# Mutating an antibody Fv against the ribosomal silencing factor RsfS

## The starting design

The starting design is an antibody Fv directed at the ribosomal silencing factor RsfS from Gemmatimonadota. Every structure and binding effect described here is computed rather than measured.

Target sequence: MAERPPSPGESIARRAAALASDMKANDILVLDLRGVTDMTDFFVIASGTSDTHVRAVAEHIQAGLKDGGVSTTMTEGLTQGRWALLDYAHTVIHVFHPTLRQYYQLERLWGDATPVPLNTEATQGAR

Starting Fv: VH: EVQLQESGAELMKPGASVKISCKATGYTERLAIVEWIKQRPGHSLEWIGEIFPKYGRPYYNEKVKGKVTFTADASSNTAYMQLSSLTSEDSAVYYCARREEDETYWGQGTTLTVSS VL: DIELTQSPATLSVTPGDSVSLSCRASQSVSNYLHWYQQKSHESPRLLIKYASTLDSGIPSRFSGSGSGTDFTLSINSVETEDFGVYFCQQVKGSDSTFGGGTKLDIK

Here is the predicted structure of the unmutated complex.
Amino acid sequence: MAERPPSPGESIARRAAALASDMKANDILVLDLRGVTDMTDFFVIASGTSDTHVRAVAEHIQAGLKDGGVSTTMTEGLTQGRWALLDYAHTVIHVFHPTLRQYYQLERLWGDATPVPLNTEATQGAR
Amino acid sequence: EVQLQESGAELMKPGASVKISCKATGYTERLAIVEWIKQRPGHSLEWIGEIFPKYGRPYYNEKVKGKVTFTADASSNTAYMQLSSLTSEDSAVYYCARREEDETYWGQGTTLTVSS
Amino acid sequence: DIELTQSPATLSVTPGDSVSLSCRASQSVSNYLHWYQQKSHESPRLLIKYASTLDSGIPSRFSGSGSGTDFTLSINSVETEDFGVYFCQQVKGSDSTFGGGTKLDIK
Repeated sequence: MAERPPSPGESIARRAAALASDMKANDILVLDLRGVTDMTDFFVIASGTSDTHVRAVAEHIQAGLKDGGVSTTMTEGLTQGRWALLDYAHTVIHVFHPTLRQYYQLERLWGDATPVPLNTEATQGAR
Repeated sequence: EVQLQESGAELMKPGASVKISCKATGYTERLAIVEWIKQRPGHSLEWIGEIFPKYGRPYYNEKVKGKVTFTADASSNTAYMQLSSLTSEDSAVYYCARREEDETYWGQGTTLTVSS
Repeated sequence: DIELTQSPATLSVTPGDSVSLSCRASQSVSNYLHWYQQKSHESPRLLIKYASTLDSGIPSRFSGSGSGTDFTLSINSVETEDFGVYFCQQVKGSDSTFGGGTKLDIK
């Protein structure tokens, strides 16, 4: 049984999740928002361990996607490293300082969205 | 310094609807969550829910589903709460709180009185 | 919902006294508990976040401790400006909740 090809937004989201994992980001989650909201198709949510790590993760994602020919349309919070947002139109990427991940509980707002299954080494934290 | 200004006090009849606003001014970070809190006279604080204004995405306390609607206009930094089918149980002070990074700012409160 | 029980309901003290206010959760909230002060006719003011971290601009006479189900707000040498009502809030559950409050009165 052949697997269906992912949409462009799903492809970006999965690539971003892999790039976050490369940088040892924690609690990586991808949400499929199609049918839930019109604002975007996918969220990628990840946590760093510090403001410096959040910035490094976000920059690595941005560089890796650019190498694949995908450029962001907008970024916010990248310098501060508290809540970094990378907007790719059909995919939005959030990288949080760990305190703010829990403070905002952003994924609660889309609790009715479908999680995208990932290779899960980073999604449960380090062993 | 971020300041939150809520709309003025409201006196309403049972069965009506009301829309309370919460406008942020000053230096603001666009990545923020706005919460709404109810306080009836002589009672504790009740968390109503929250909204992510950038995407207009609300989350409601289960106890208030069907009673409240949150919206936001990110370009004007204003969040709104609409209460429908008002009863005397809705008479309270309603606060908004805006969370930006590690900082939390509170509105002054909007007193709603529902007179039977 | 996670219920928060605050005790005592009222505490009467003289300025200069040191006090402790209790907040107990019906199930573990880890460190996802905040403390607020509310003076008469004012909005709440955040004092302590994540059980023990002082919010910016809060005097060092305030401190928080605890984890799981038992939390304490301590005020060392109460000042006249400290009288009011104190609330705890948990932010671990899907629906956040507040405790019933402790009123700190002048004796």

Residues are numbered sequentially along each chain, not by an antibody convention. The heavy chain covers a largely hydrophobic surface formed by the target's strand residues W83 and L85 and helical residues Y104, L106 and L109. At its margins, heavy-chain E50, R57 and D102 form salt bridges with target R108, D112 and R82, respectively. The light chain lies along target T99, Q102, Q105 and R108. Each step is compared with the current lead, the best design up to that point.

## Step 1: heavy-chain E29S, K54R and E101Y

Together, these mutations are predicted to improve binding. In CDR-H1, E29S removes a negative charge from beside target E76. In CDR-H2, R54 keeps the lysine's contact with target L85 and adds a salt bridge to D87. In CDR-H3, Y101 retains the backbone hydrogen bond to target Y104 but packs against W83 instead of R82. Each change is chemically plausible, though this step cannot separate their contributions. The variant becomes the current lead.

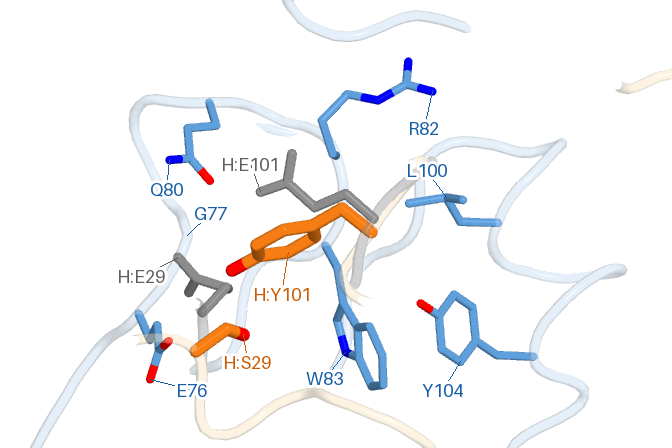
Heavy-chain E101Y and E29S near target E76, R82, W83 and Y104, with old side chains gray, new ones orange and target residues blue. Only one of the repeated predictions is pictured each time, with dashes for its possible hydrogen bonds; the text counts only contacts that most of the models share.

## Step 2: heavy-chain Y55H, Y59K and D102G

Computed binding goes down sharply, and the complex cannot be modelled reliably. In the lead, CDR-H2 Y55 rests on target M39, F43 and W110, Y59 lies against R108, and CDR-H3 D102 pairs with R82. A smaller, more polar ring, a lysine near an arginine and the loss of an acid could each contribute.

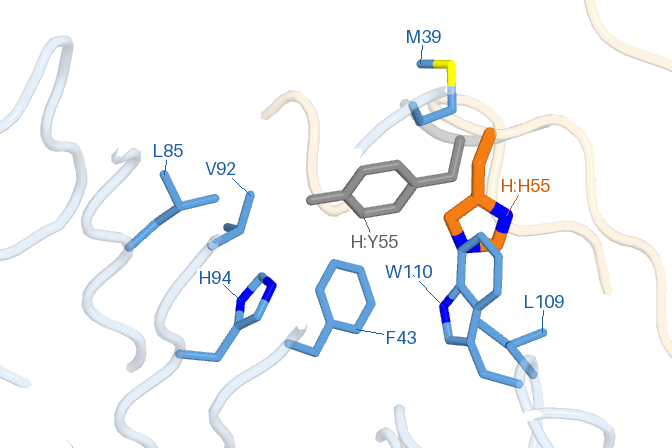
Heavy-chain Y55H, laid onto the earlier design's pose, with target M39, F43 and W110.

## Step 3: light-chain K92Y

This CDR-L3 variant is expected to be a much stronger binder. The lysine hydrogen-bonds to target Q105 through its backbone. Tyrosine keeps that bond, adds a backbone bond to Q102 and packs against the same glutamine, suggesting that a broad, neutral ring suits this edge of the site. Farther away, heavy-chain Y55 gains a hydrogen bond to target H94. K92Y is carried forward.

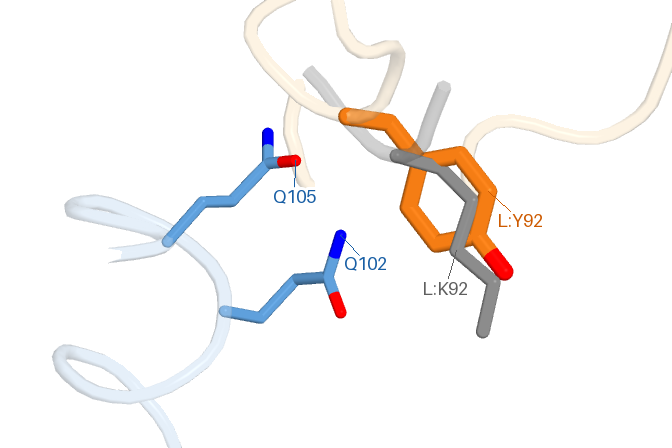
Light-chain K92Y with target Q102 and Q105.

## Step 4: heavy-chain P58V

Predicted affinity is lower with this CDR-H2 mutation. Proline and valine both merely graze target L109, but heavy-chain Y55 loses target H94, and light-chain Y32 loses its hydrogen bond to the backbone of target T99. Proline restricts backbone motion, so it may help by holding the loop in shape.

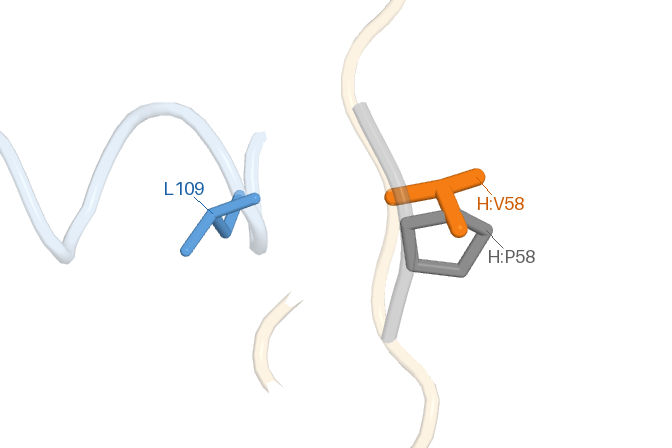
Heavy-chain P58V beside target L109.

## Step 5: heavy-chain S29Y, R57Y and T104I

The combination is predicted to be highly damaging. CDR-H1 S29, which hydrogen-bonds to target E76 in the current lead, gives way to a ring resting on Q80. In CDR-H2, Y57 packs against target L109 and W110 but lacks the arginine's salt bridge to D112 and hydrogen bond to the L109 backbone. CDR-H3 position 104 only brushes target Y103 either way. The lost polar interactions are a likely cause, though no mutation is isolated.

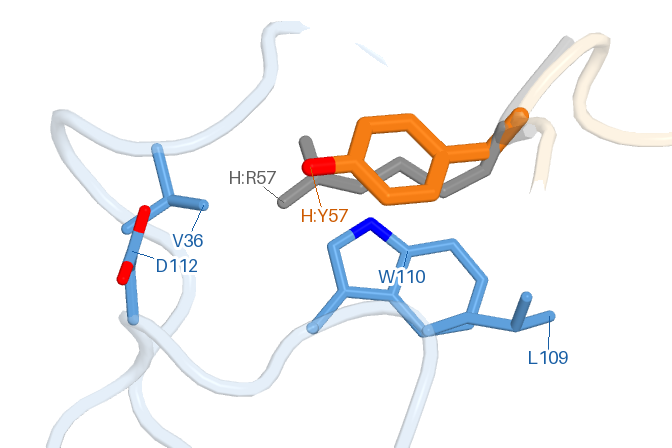
Heavy-chain R57Y with target L109, W110 and D112.

## Step 6: heavy-chain Y101E

Restoring the original CDR-H3 glutamate is predicted to impair binding severely. The backbone hydrogen bond to target Y104 survives, but packing against W83 and L100 disappears, and light-chain Y32 loosens its hold on target T99 and Y103. This single reversal supports a role for Y101 in the gain at step 1, probably because its ring covers nonpolar surface that suits a carboxylate poorly.

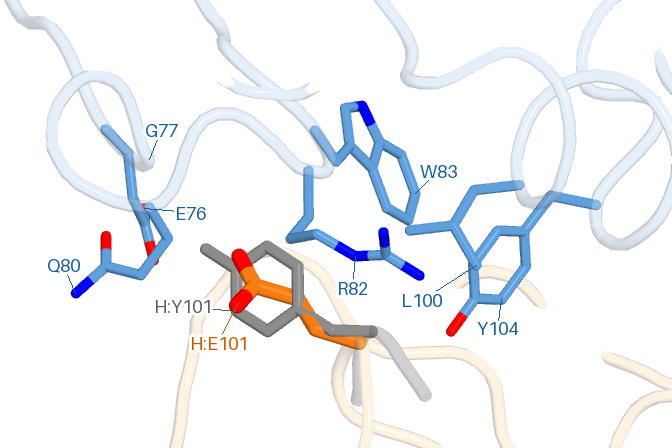
Heavy-chain Y101E with target W83, L100 and Y104.

## Step 7: heavy-chain S29K, Y55I and E100W

This variant is expected to be a far weaker binder and yields no dependable pose. It replaces the CDR-H1 serine bonded to target E76 and the CDR-H2 tyrosine that meets F43, H94 and W110. It also inserts a bulky ring where CDR-H3 E100 scarcely reaches target Y104. As in step 2, a large predicted loss accompanies the removal of heavy-chain Y55, but other mutations again obscure the cause.

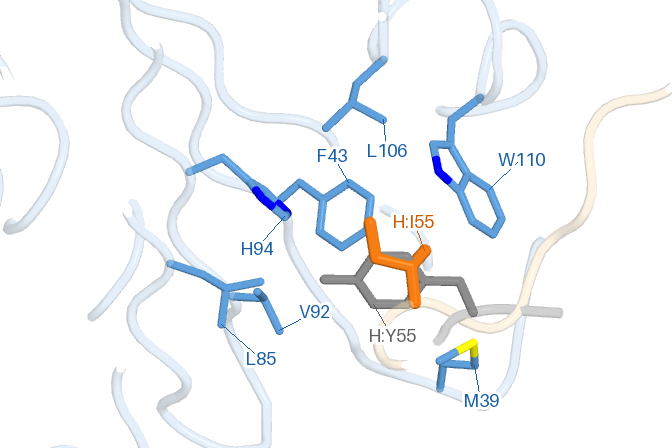
Heavy-chain Y55I with target F43, H94 and W110.

## Step 8: heavy-chain R30H and L31I, light-chain Y32R

Predicted affinity is much lower, and the binding mode is uncertain. In the lead, heavy-chain R30 contacts target E76, while its CDR-H1 neighbour L31 packs against E76, W83 and L85. Light-chain Y32, in CDR-L1, covers target T99, Q102 and Y103. Altered branching at heavy-chain position 31 or loss of the light-chain ring might spoil the fit, but neither is tested alone here.

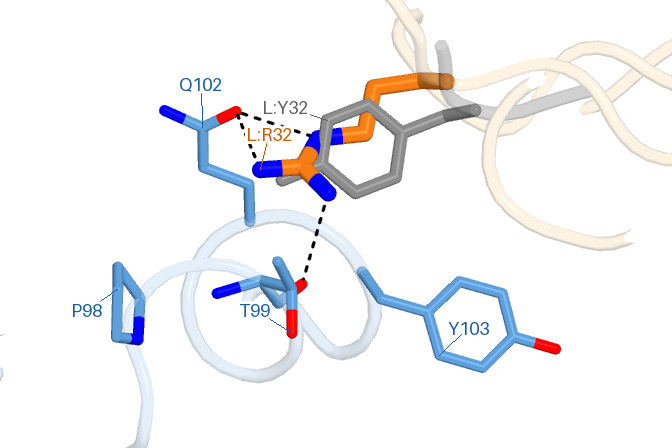
Light-chain Y32R with target T99, Q102 and Y103.

## Step 9: heavy-chain S29R

This CDR-H1 mutation is predicted to be tolerated, with essentially no change in binding. Despite its opposite charge, arginine forms no salt bridge with target E76 and only skims it and Q80. The serine's hydrogen bond is lost, perhaps offset by a new one from the heavy-chain L31 backbone to target E76. The lead keeps serine.

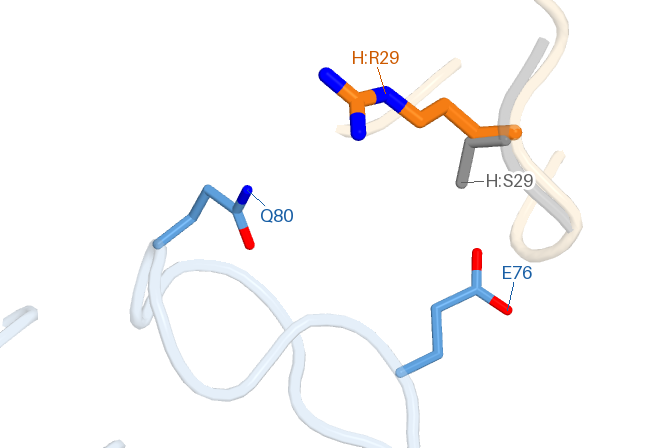
Heavy-chain S29R near target E76 and Q80.

## Step 10: heavy-chain I33D, light-chain Y32K and G93D

Computed binding goes down steeply. In CDR-H1, aspartate still meets target Y104, placing a charge against a ring that isoleucine had covered. In CDR-L1, lysine gives up the tyrosine's contacts with target T99 and Y103, and in CDR-L3, D93 loses glycine's backbone bond to Q105. The salt bridge between heavy-chain E50 and target R108 also breaks. A few contacts form elsewhere, but apparently do not compensate.

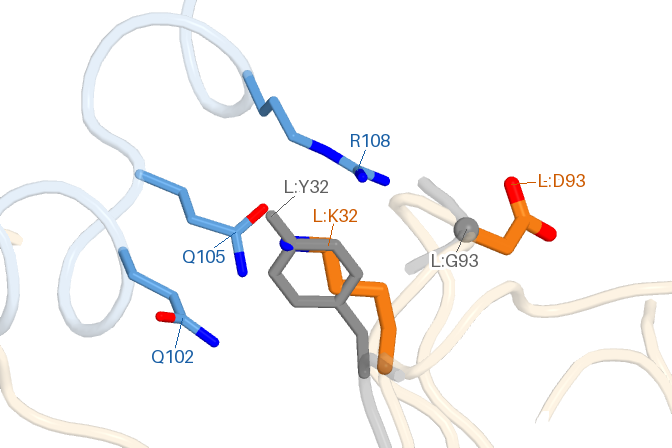
Light-chain Y32K and G93D with target Q102, Q105 and R108, the old binder laid onto the new pose.

## Step 11: heavy-chain R30T and I33F, light-chain D95V

These mutations are predicted to be advantageous. In CDR-H1, T30 keeps the backbone hydrogen bond to target E76 and adds one through its hydroxyl. F33 extends isoleucine's contact with target Y104 to L106 and L109, plausibly filling this hydrophobic patch better. CDR-L3 position 95 makes no persistent target contact as either residue. Heavy-chain Y55 loses target H94, so that contact appears dispensable. All three mutations enter the current lead, their individual effects unresolved.

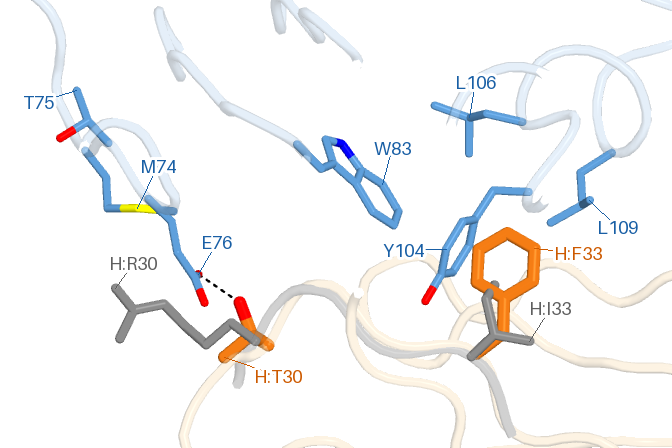
Heavy-chain I33F and R30T with target E76, Y104, L106 and L109.

## Step 12: heavy-chain L31R

The CDR-H1 variant is expected to be a much weaker binder. Arginine preserves leucine's packing on target E76, W83 and L85, and even adds a salt bridge to E76 and a hydrogen bond to the W83 backbone. However, heavy-chain Y101 loses target W83, while heavy-chain S29 and light-chain Y32 lose hydrogen bonds. The cost of burying a long, charged side chain and disturbing its neighbours may outweigh the new bonds.

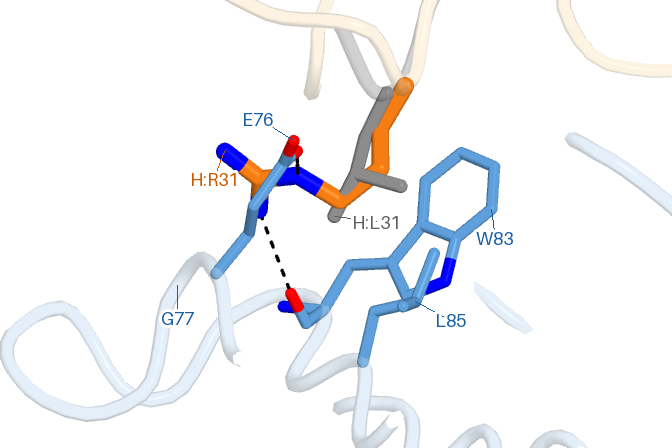
Heavy-chain L31R with target E76, W83 and L85.

## Step 13: heavy-chain L31T

Threonine at the same position is also predicted to impair binding greatly. It still touches target W83 and L85 but no longer packs against E76, and light-chain Y32 and H34 lose their packing on target Y103. With step 12, this suggests that the site favors leucine's particular size and nonpolar character.

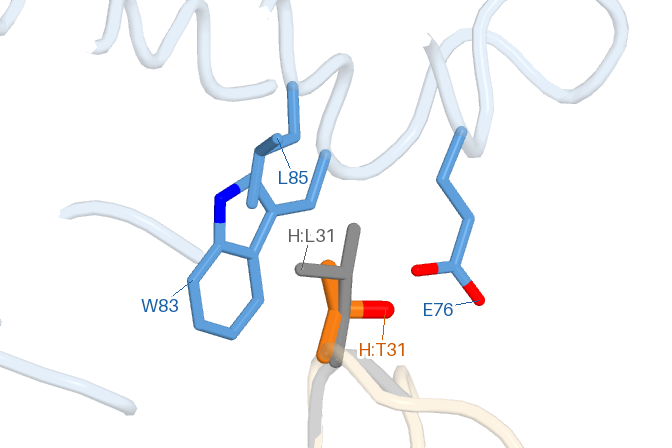
Heavy-chain L31T with target E76, W83 and L85.

## Step 14: heavy-chain Y101E

Repeated in the newer lead, this CDR-H3 reversal lowers predicted affinity, though less severely than in step 6. Glutamate keeps the contact with target R82 and the backbone bond to Y104, and heavy-chain T104 gains a hydrogen bond to target Y103. Packing on target W83 and L100 is again lost, reinforcing the inference that the ring matters.

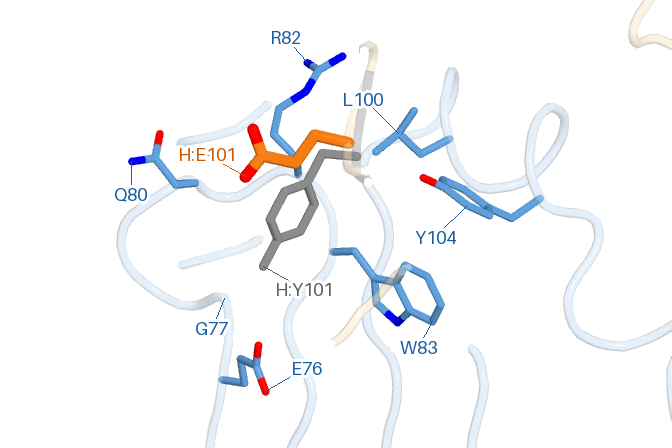
Heavy-chain Y101E with target R82, W83, L100 and Y104.

## The resulting design

The best design is the lead from step 11, carrying heavy-chain E29S, R30T, I33F, K54R and E101Y with light-chain K92Y and D95V. Its interface is modelled with confidence, and its predicted affinity is far higher than that of the starting Fv.

Final Fv: VH: EVQLQESGAELMKPGASVKISCKATGYTSTLAFVEWIKQRPGHSLEWIGEIFPRYGRPYYNEKVKGKVTFTADASSNTAYMQLSSLTSEDSAVYYCARREYDETYWGQGTTLTVSS VL: DIELTQSPATLSVTPGDSVSLSCRASQSVSNYLHWYQQKSHESPRLLIKYASTLDSGIPSRFSGSGSGTDFTLSINSVETEDFGVYFCQQVYGSVSTFGGGTKLDIK

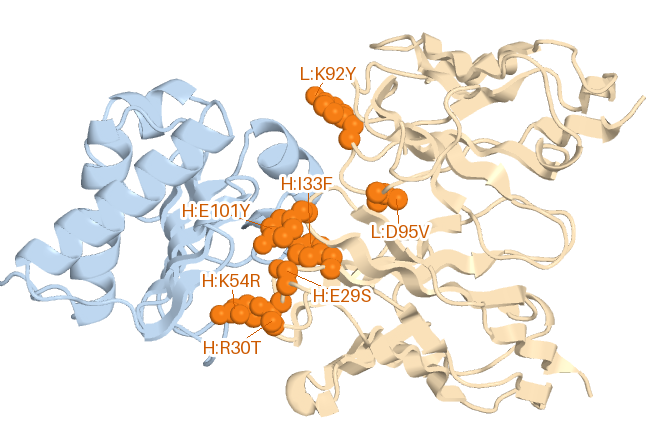
The final complex, with the target pale blue, the binder pale orange and side chains that differ from the start as orange spheres.

## What RsfS favors in a binder

The predictions favor nonpolar and aromatic coverage of the centre of the site. Single mutations give the clearest support to heavy-chain L31 on target W83 and L85, heavy-chain Y101 on target W83 and L100, and light-chain Y92 on target Q102. Heavy-chain P58 also seems worth keeping, probably for loop shape. Evidence from combined mutations points less firmly to rings at heavy-chain 33 for target Y104, L106 and L109, heavy-chain 55 for target M39, F43 and W110, and light-chain 32 for target T99 to Y103.

Around this core, the preferred models pair heavy-chain R54, R57, E50 and D102 with target D87, D112, R108 and R82, respectively. Heavy-chain S29 and T30 offer hydroxyls to target E76, although position 29 also accepts arginine. The predictions argue against shortening the central hydrophobic side chains or replacing them with charged ones, even when the replacement gains a salt bridge.